# Reading the interface between a minibinder and a blue copper domain

The binder covers an exposed strand of its target, together with neighbouring loops and a patch of nonpolar and aromatic side chains. The target is a blue (type 1) copper domain-containing protein from Chloroflexota, possibly just one domain of it.

Target sequence: MKAGERVRIELHNGDGVTHDLALPGLGRQTPLVMGKESVTALTFTAEASGVYTYLCSVSGHRQAGMEGRLLVTP

Starting binder, 91 residues: GRFVLYQFEPYLADGSVTVVIFVKPGPPRRLRRQADRIIRRMYRVFLEVIGESDADVEVDDSSPDYVDVRFRSRSGRDRGEATIPLYAELN

Predicted structure:
Amino acid sequence: MKAGERVRIELHNGDGVTHDLALPGLGRQTPLVMGKESVTALTFTAEASGVYTYLCSVSGHRQAGMEGRLLVTP
Amino acid sequence: GRFVLYQFEPYLADGSVTVVIFVKPGPPRRLRRQADRIIRRMYRVFLEVIGESDADVEVDDSSPDYVDVRFRSRSGRDRGEATIPLYAELN
């Protein structure tokens, strides 16, 4: 994706464990998603190019694999 | 890890670029710990064979069913690789 684009990031719950998705570089966080096959989302505009981390804020989940990165190009 | 994330190719929908992330359960912790022990043993053998005290290790555990591992000497002259299953066979 490119800087200035409107982005919708969706988390689809495939395991039935409570999660959210936080993007700390943007100060944004989704509502919790608790049920298997449930979806949560947020929309943002990434004005600066770079790499944005996303993670689950539920204790221990980031370290257990709930982490990733978005690349935003100029 | 306990969770595996799949990030799908972004696509344009209704004026927004959509990024879909899907979470699935990772392999049982017992099987992942077993795979980690195997990797450490393989690494020690690799170091003995090449006669070095250290080497590069790349672990690809993006699949819930396998861990792929690659070893490479710092010089780049020696290489090793393996695929370790993360599922219990029923028979």
């Amino acid at each position: 994706m490119k800087a200035g684009e409107r982005v919708r990031i969706e988390l689809h719950n495939g395991d039935g464990v409570t999660h959210d998705l936080a993007l700390p570089g943007l100060g944004r966080q989704t509502p919790l998603v608790m049920g298997k096959e449930s979806v949560t989302a947020l929309t943002f505009t990434a004005e600066a190019s770079g790499v944005y981390t996303y993670l689950c804020s539920v204790s221990g989940h980031r370290q257990a694999g709930m982490e990733g990165r978005l690349l935003v190009t100029p | 890890g306990r969770f595996v994330l799949y990030q799908f190719e972004p696509y344009l929908a209704d004026g927004s670029v959509t990024v879909v992330i899907f979470v699935k359960p990772g392999p049982p912790r017992r099987l992942r710990r077993q795979a980690d022990r195997i990797i450490r043993r393989m690494y020690r053998v690799f170091l003995e064979v090449i006669g070095e005290s250290d080497a590069d290790v790349e672990v690809d555990d993006s699949s819930p069913d396998y861990v792929d591992v690659r070893f490479r000497s710092r010089s780049g002259r020696d290489r090793g690789e393996a695929t370790i299953p993360l599922y219990a066979e029923l028979n």

The binder's second strand pairs with target residues R6 to G14 through backbone hydrogen bonds, while its first strand lies across target Y54, A64 and M66. Each step is compared with the parent sequence, meaning the best design so far. All structures and outcomes here come from computation rather than measurement.

## F3→G, Q7→K and I21→R

How does a variant with F3→G, Q7→K and I21→R compare with the parent sequence in predicted affinity? It falls far short.

No reliable bound arrangement emerges. In the parent, F3 touches target D15, V17, H19, H61, A64 and M66, Q7 hydrogen-bonds to target Y54, and I21 rests against target I9, L11 and Y54. Removing a ring and putting charge into a nonpolar patch could both hurt.

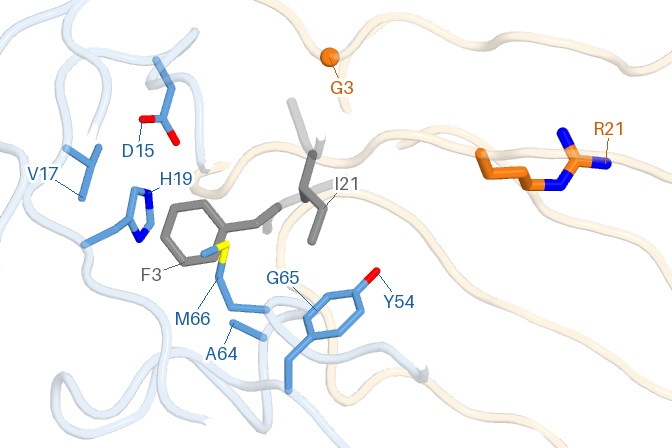
F3→G and I21→R overlaid on the parent pose near target H19, Y54 and M66, with old side chains gray, new ones orange and target residues blue. Dashes in these pictures mark polar contacts in a single prediction; the text counts only contacts that most of the models share.

## G15→K, V17→I and P25→I

Is the combination G15→K, V17→I and P25→I predicted to be an improvement? No, it is a setback.

The binder shifts. Its I17 touches target R8 but lacks valine's backbone hydrogen bonds to target R6 and R8. I25 loses proline's contact with target D15, and loop residue K15 finds no stable partner. Disturbed strand pairing may explain the decline.

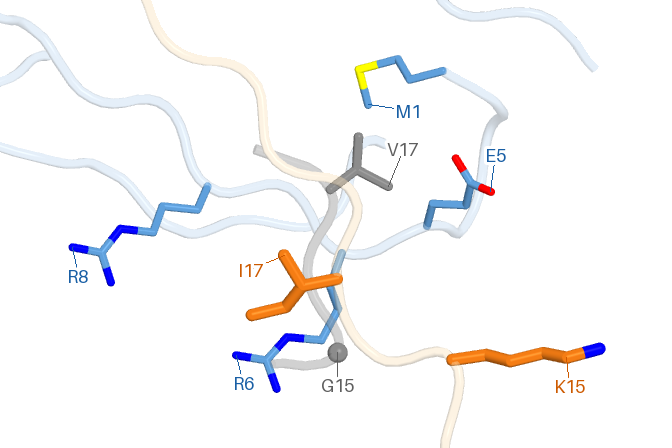
V17→I and G15→K with target M1, E5, R6 and R8.

## F3→H, V20→E and I21→E

Can a variant with F3→H, V20→E and I21→E out-bind the parent sequence? No, it is predicted to fall far behind.

The complex cannot be modelled with confidence. Position 3 becomes more polar, while acids replace the side chains covering target H12, I9, L11 and Y54. Burying charge near the acidic target E10 is plausibly costly.

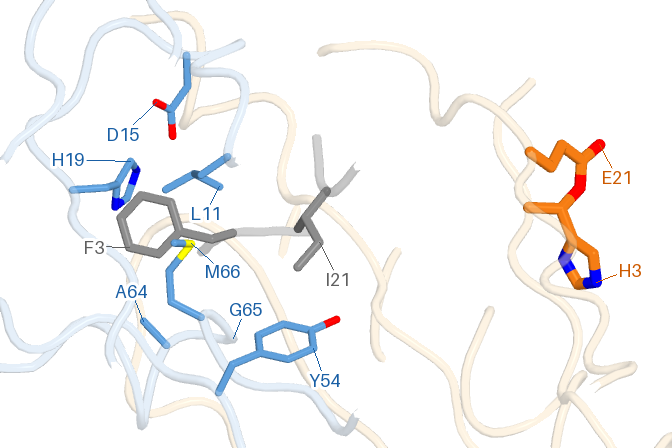
F3→H and I21→E overlaid on the parent pose near target L11, H19 and Y54.

## L5→Y, V19→I and V23→K

What is the predicted binding outcome of L5→Y, V19→I and V23→K? A large reduction.

This variant has no dependable placement. In the parent, L5 touches target M66 and E67, V19 pairs with the target strand, and V23 nestles against target L11, N13 and M66. Lysine may fit that last site poorly, although its effect is not isolated.

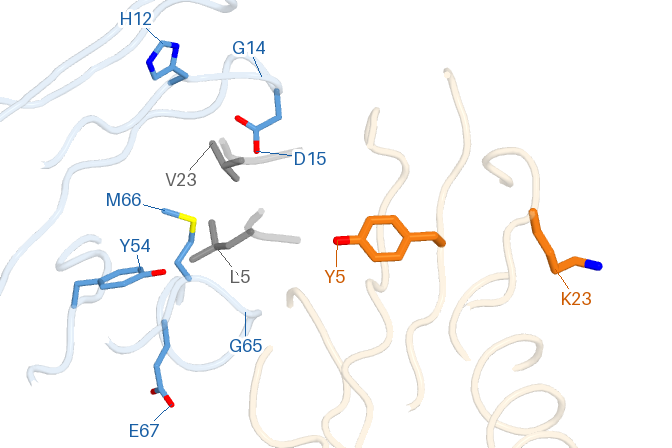
V23→K and L5→Y overlaid on the parent pose near target H12, Y54 and M66.

## K24→E

In which direction does K24→E shift predicted affinity? Sharply upward, and this variant becomes the parent sequence.

Near the end of the binder's second strand, K24 only grazes target D15, whereas E24 settles against target G14. Binder V19 gains target I9, while contacts with target E5 and R6 loosen and binder F3 leaves target M66. The strand may sit better, but these contacts do not fully explain so large a gain.

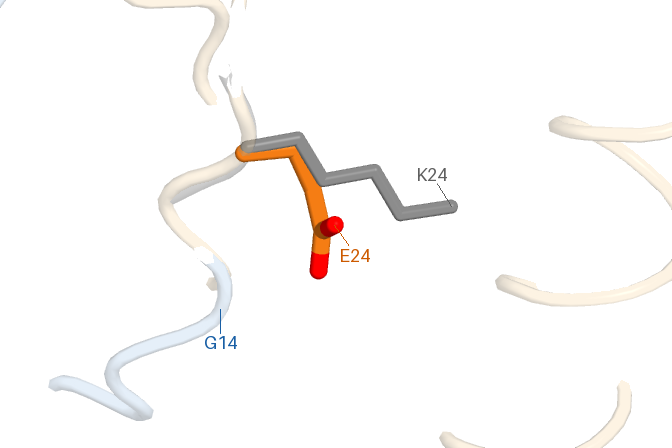
K24→E beside target G14.

## P25→H

Is it true that P25→H weakens predicted binding? No, binding is comparable, and the parent keeps proline.

Both residues touch target D15 from the end of the second strand, so histidine appears to add little.

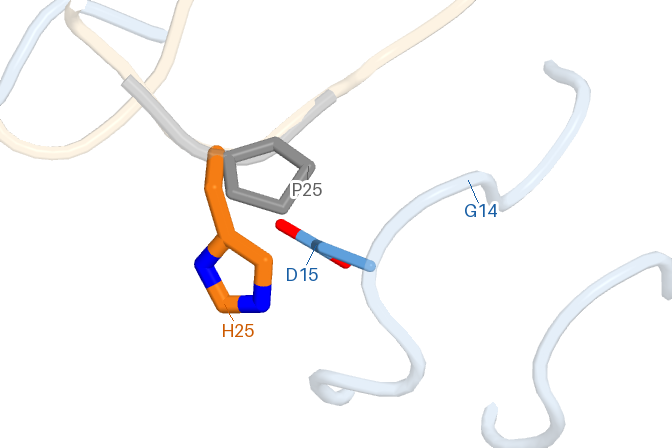
P25→H with target G14 and D15.

## L5→M

How does L5→M compare with the parent sequence in predicted affinity? It is far weaker.

On the first strand, methionine keeps leucine's contacts with target M66 and E67 and adds target Y54. Binder F3 regains target M66, while E24 loses target G14. The contacts leave the size of the drop unexplained, though a flexible methionine may cost more to hold in place.

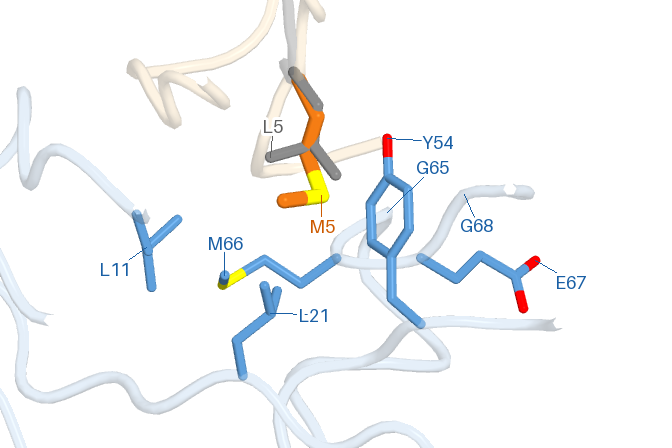
L5→M near target Y54, M66 and E67.

## F3→T

Is F3→T predicted to improve on the parent sequence? No, it loses ground.

Threonine keeps the backbone hydrogen bond to target A64 and touches target M66, but gives up the ring's packing against target D15, V17, H19 and H61. It is probably too small to cover this patch.

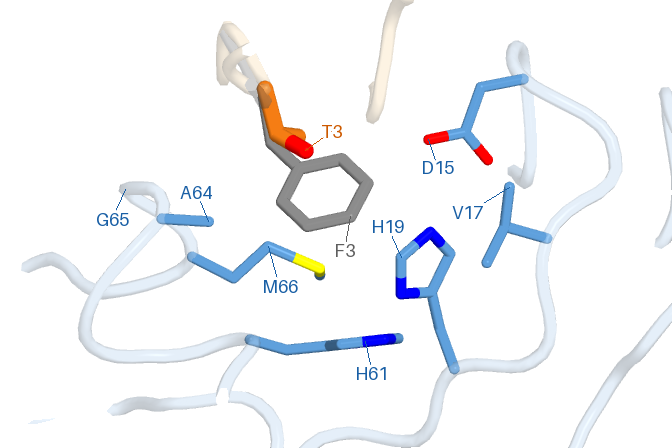
F3→T with target D15, V17, H19, H61 and A64.

## R2→Y, Q7→E and F22→G

Can R2→Y, Q7→E and F22→G together beat the parent sequence? No, predicted binding is far poorer.

No convincing complex appears. The parent's R2 bonds to target A64 through its backbone, Q7 bonds to target Y54, and F22 leans on target H12. Glycine removes that ring and may loosen the strand, but any of the three could contribute.

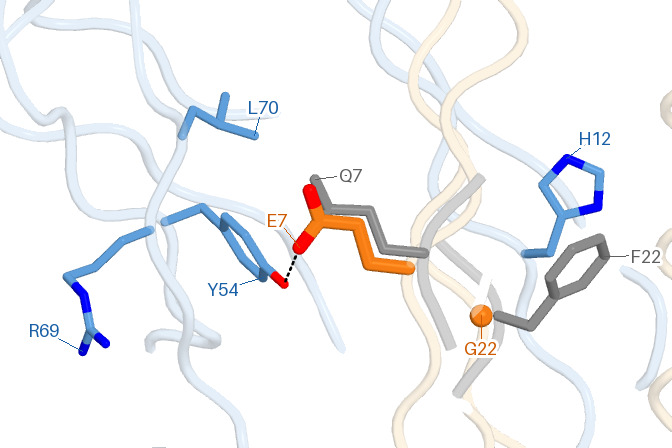
Q7→E and F22→G with target H12, Y54, R69 and L70.

## V23→M

What does V23→M do to predicted binding? It reduces it.

Methionine preserves the backbone bonds to target H12 and G14 and the packing against target H19 and M66, but loses valine's contacts with target L11 and N13. This suggests that a compact side chain fits better.

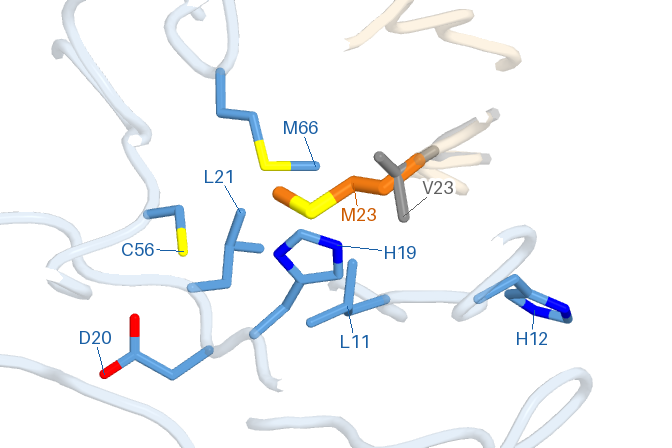
V23→M near target L11, H12, H19 and M66.

## L5→F, T18→R and V19→I

Which way do L5→F, T18→R and V19→I move predicted affinity? Downward.

F5 adds target Y54, and I19 adds target V7. Where T18 simply touches target E10, R18 forms a salt bridge with it but also approaches the positive target R8. Repulsion there, or extra bulk at the other positions, may outweigh the new contacts.

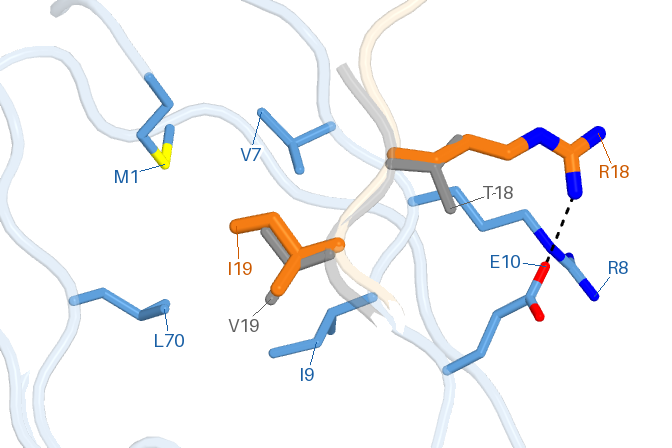
V19→I and T18→R with target V7, R8, I9 and E10.

## L5→I

Would a colleague be right to expect poorer binding from L5→I? No, the prediction is about level, and leucine stays.

Isoleucine keeps target M66 and trades target E67 for Y54. Elsewhere, binder F3 gains target M66 and V19 loses target L70. A branched nonpolar residue of the same size seems an adequate replacement.

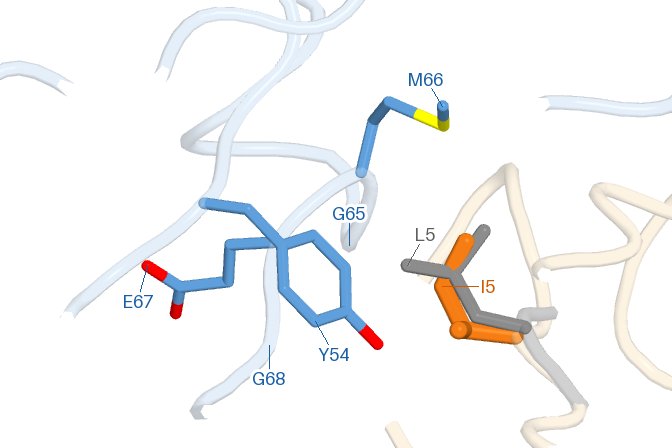
L5→I near target Y54, M66 and E67.

## I21→G

How does I21→G measure up to the parent sequence? Its predicted affinity is far lower.

This substitution alone leaves the binder without a reliable docking position. Glycine removes the side chain that meets target I9, L11 and Y54, and its flexibility may also undermine backbone pairing with target E10 and H12.

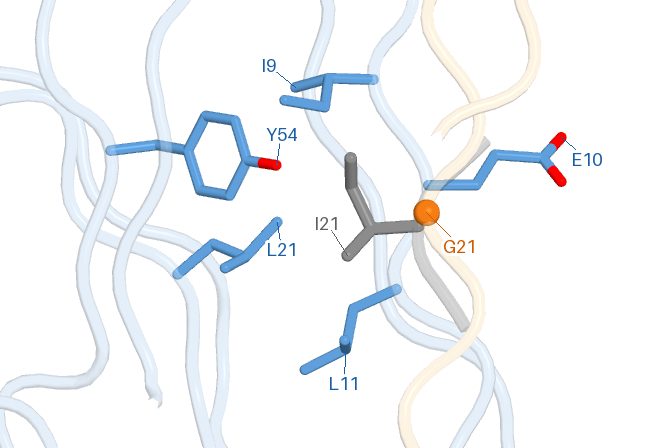
I21→G overlaid on the parent pose near target I9, L11 and Y54.

## F3→Y, L5→M and T18→Q

Are F3→Y, L5→M and T18→Q together a predicted improvement? No, they are a large setback.

Y3 gains a hydrogen bond to target H61 but loses target D15 and V17. M5 adds target Y54, Q18 leaves target E10, and binder R2 loses its bond to target A64. Since L5→M is very harmful alone, it is a reasonable suspect.

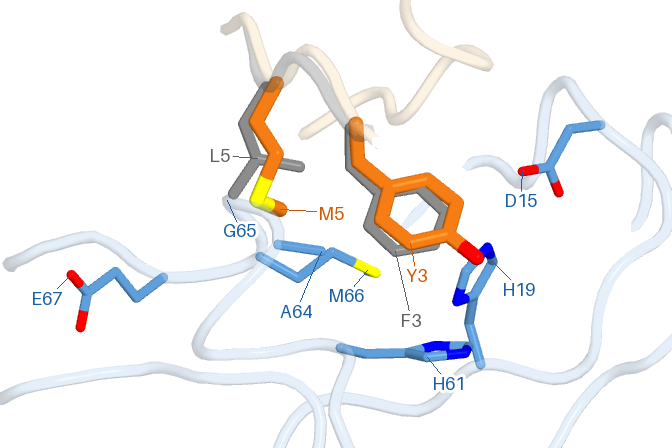
F3→Y and L5→M with target H19, H61, M66 and E67.

## F3→Y, T18→V and V23→N

Can a variant with F3→Y, T18→V and V23→N out-bind the parent sequence? Yes, it is predicted to, and all three substitutions carry forward.

Y3 trades target D15 and V17 for G65 and M66. V18 keeps threonine's contact with target E10, and valine generally suits strands. N23 gives up valine's backbone pairing and much of its packing, but hydrogen-bonds to target D15, H19 and the backbone of G14. Binder Y11 also gains a bond to target M1. The polar network around N23 may help, although no substitution can be credited separately.

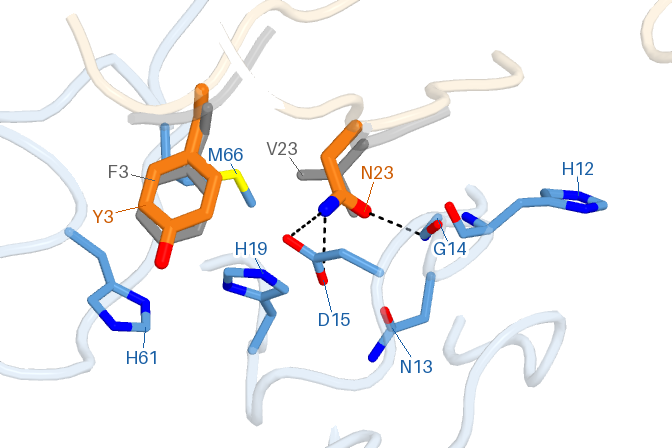
F3→Y and V23→N with target G14, D15, H19, H61 and M66.

## L5→F, V20→A and R41→Y

What is the predicted outcome of L5→F, V20→A and R41→Y? A large reduction in binding, so the parent sequence stands.

F5 adds target L21 and Y54, while A20 largely loses valine's contact with target H12. Position 41, on the binder's helix, only skims the target before and after. Crowding at position 5 or uncovering target H12 could be responsible.

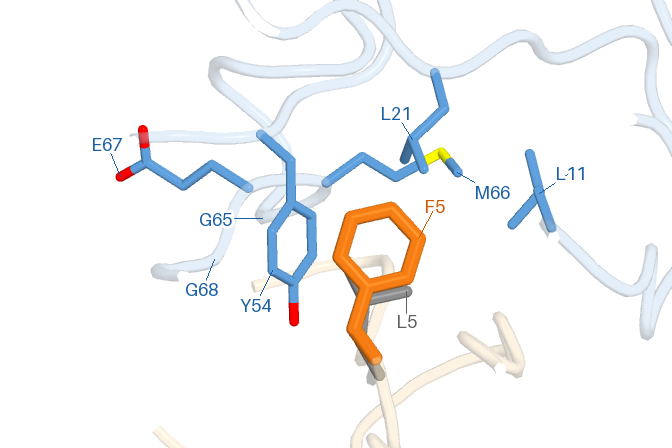
L5→F near target L21, Y54, M66 and E67.

## What this target asks of a binder

The best design carries F3→Y, T18→V, V23→N and K24→E. It has a confidently modelled interface and is predicted to bind far better than the start.

Final sequence: GRYVLYQFEPYLADGSVVVVIFNEPGPPRRLRRQADRIIRRMYRVFLEVIGESDADVEVDDSSPDYVDVRFRSRSGRDRGEATIPLYAELN

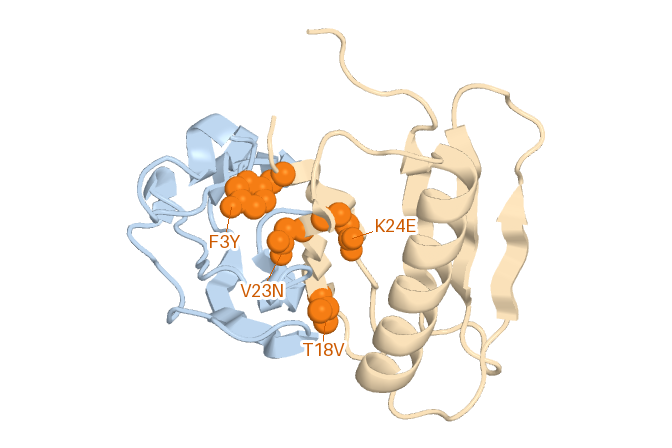
The final complex, with the target pale blue, the binder pale orange and side chains that differ from the start as orange spheres.

The predictions favor a binder strand that pairs with target R6 to H12 through positions 17, 19 and 21, with nonpolar I21 anchored against target I9, L11 and Y54. On the first strand, they favor an aromatic ring at position 3, against target H19, H61 and A64, and leucine or isoleucine at position 5, against target M66. Position 23 does best with a compact residue, either valine or, in the final combination, hydrogen-bonding asparagine. Glutamate at position 24 gives the only gain traced to a single substitution.

The predictions disfavor glycine at binder position 21, threonine at 3, and methionine at 5 or 23. Charge at 21 or 23 and rings at 5 also look unfavorable, though that evidence comes only from combined substitutions.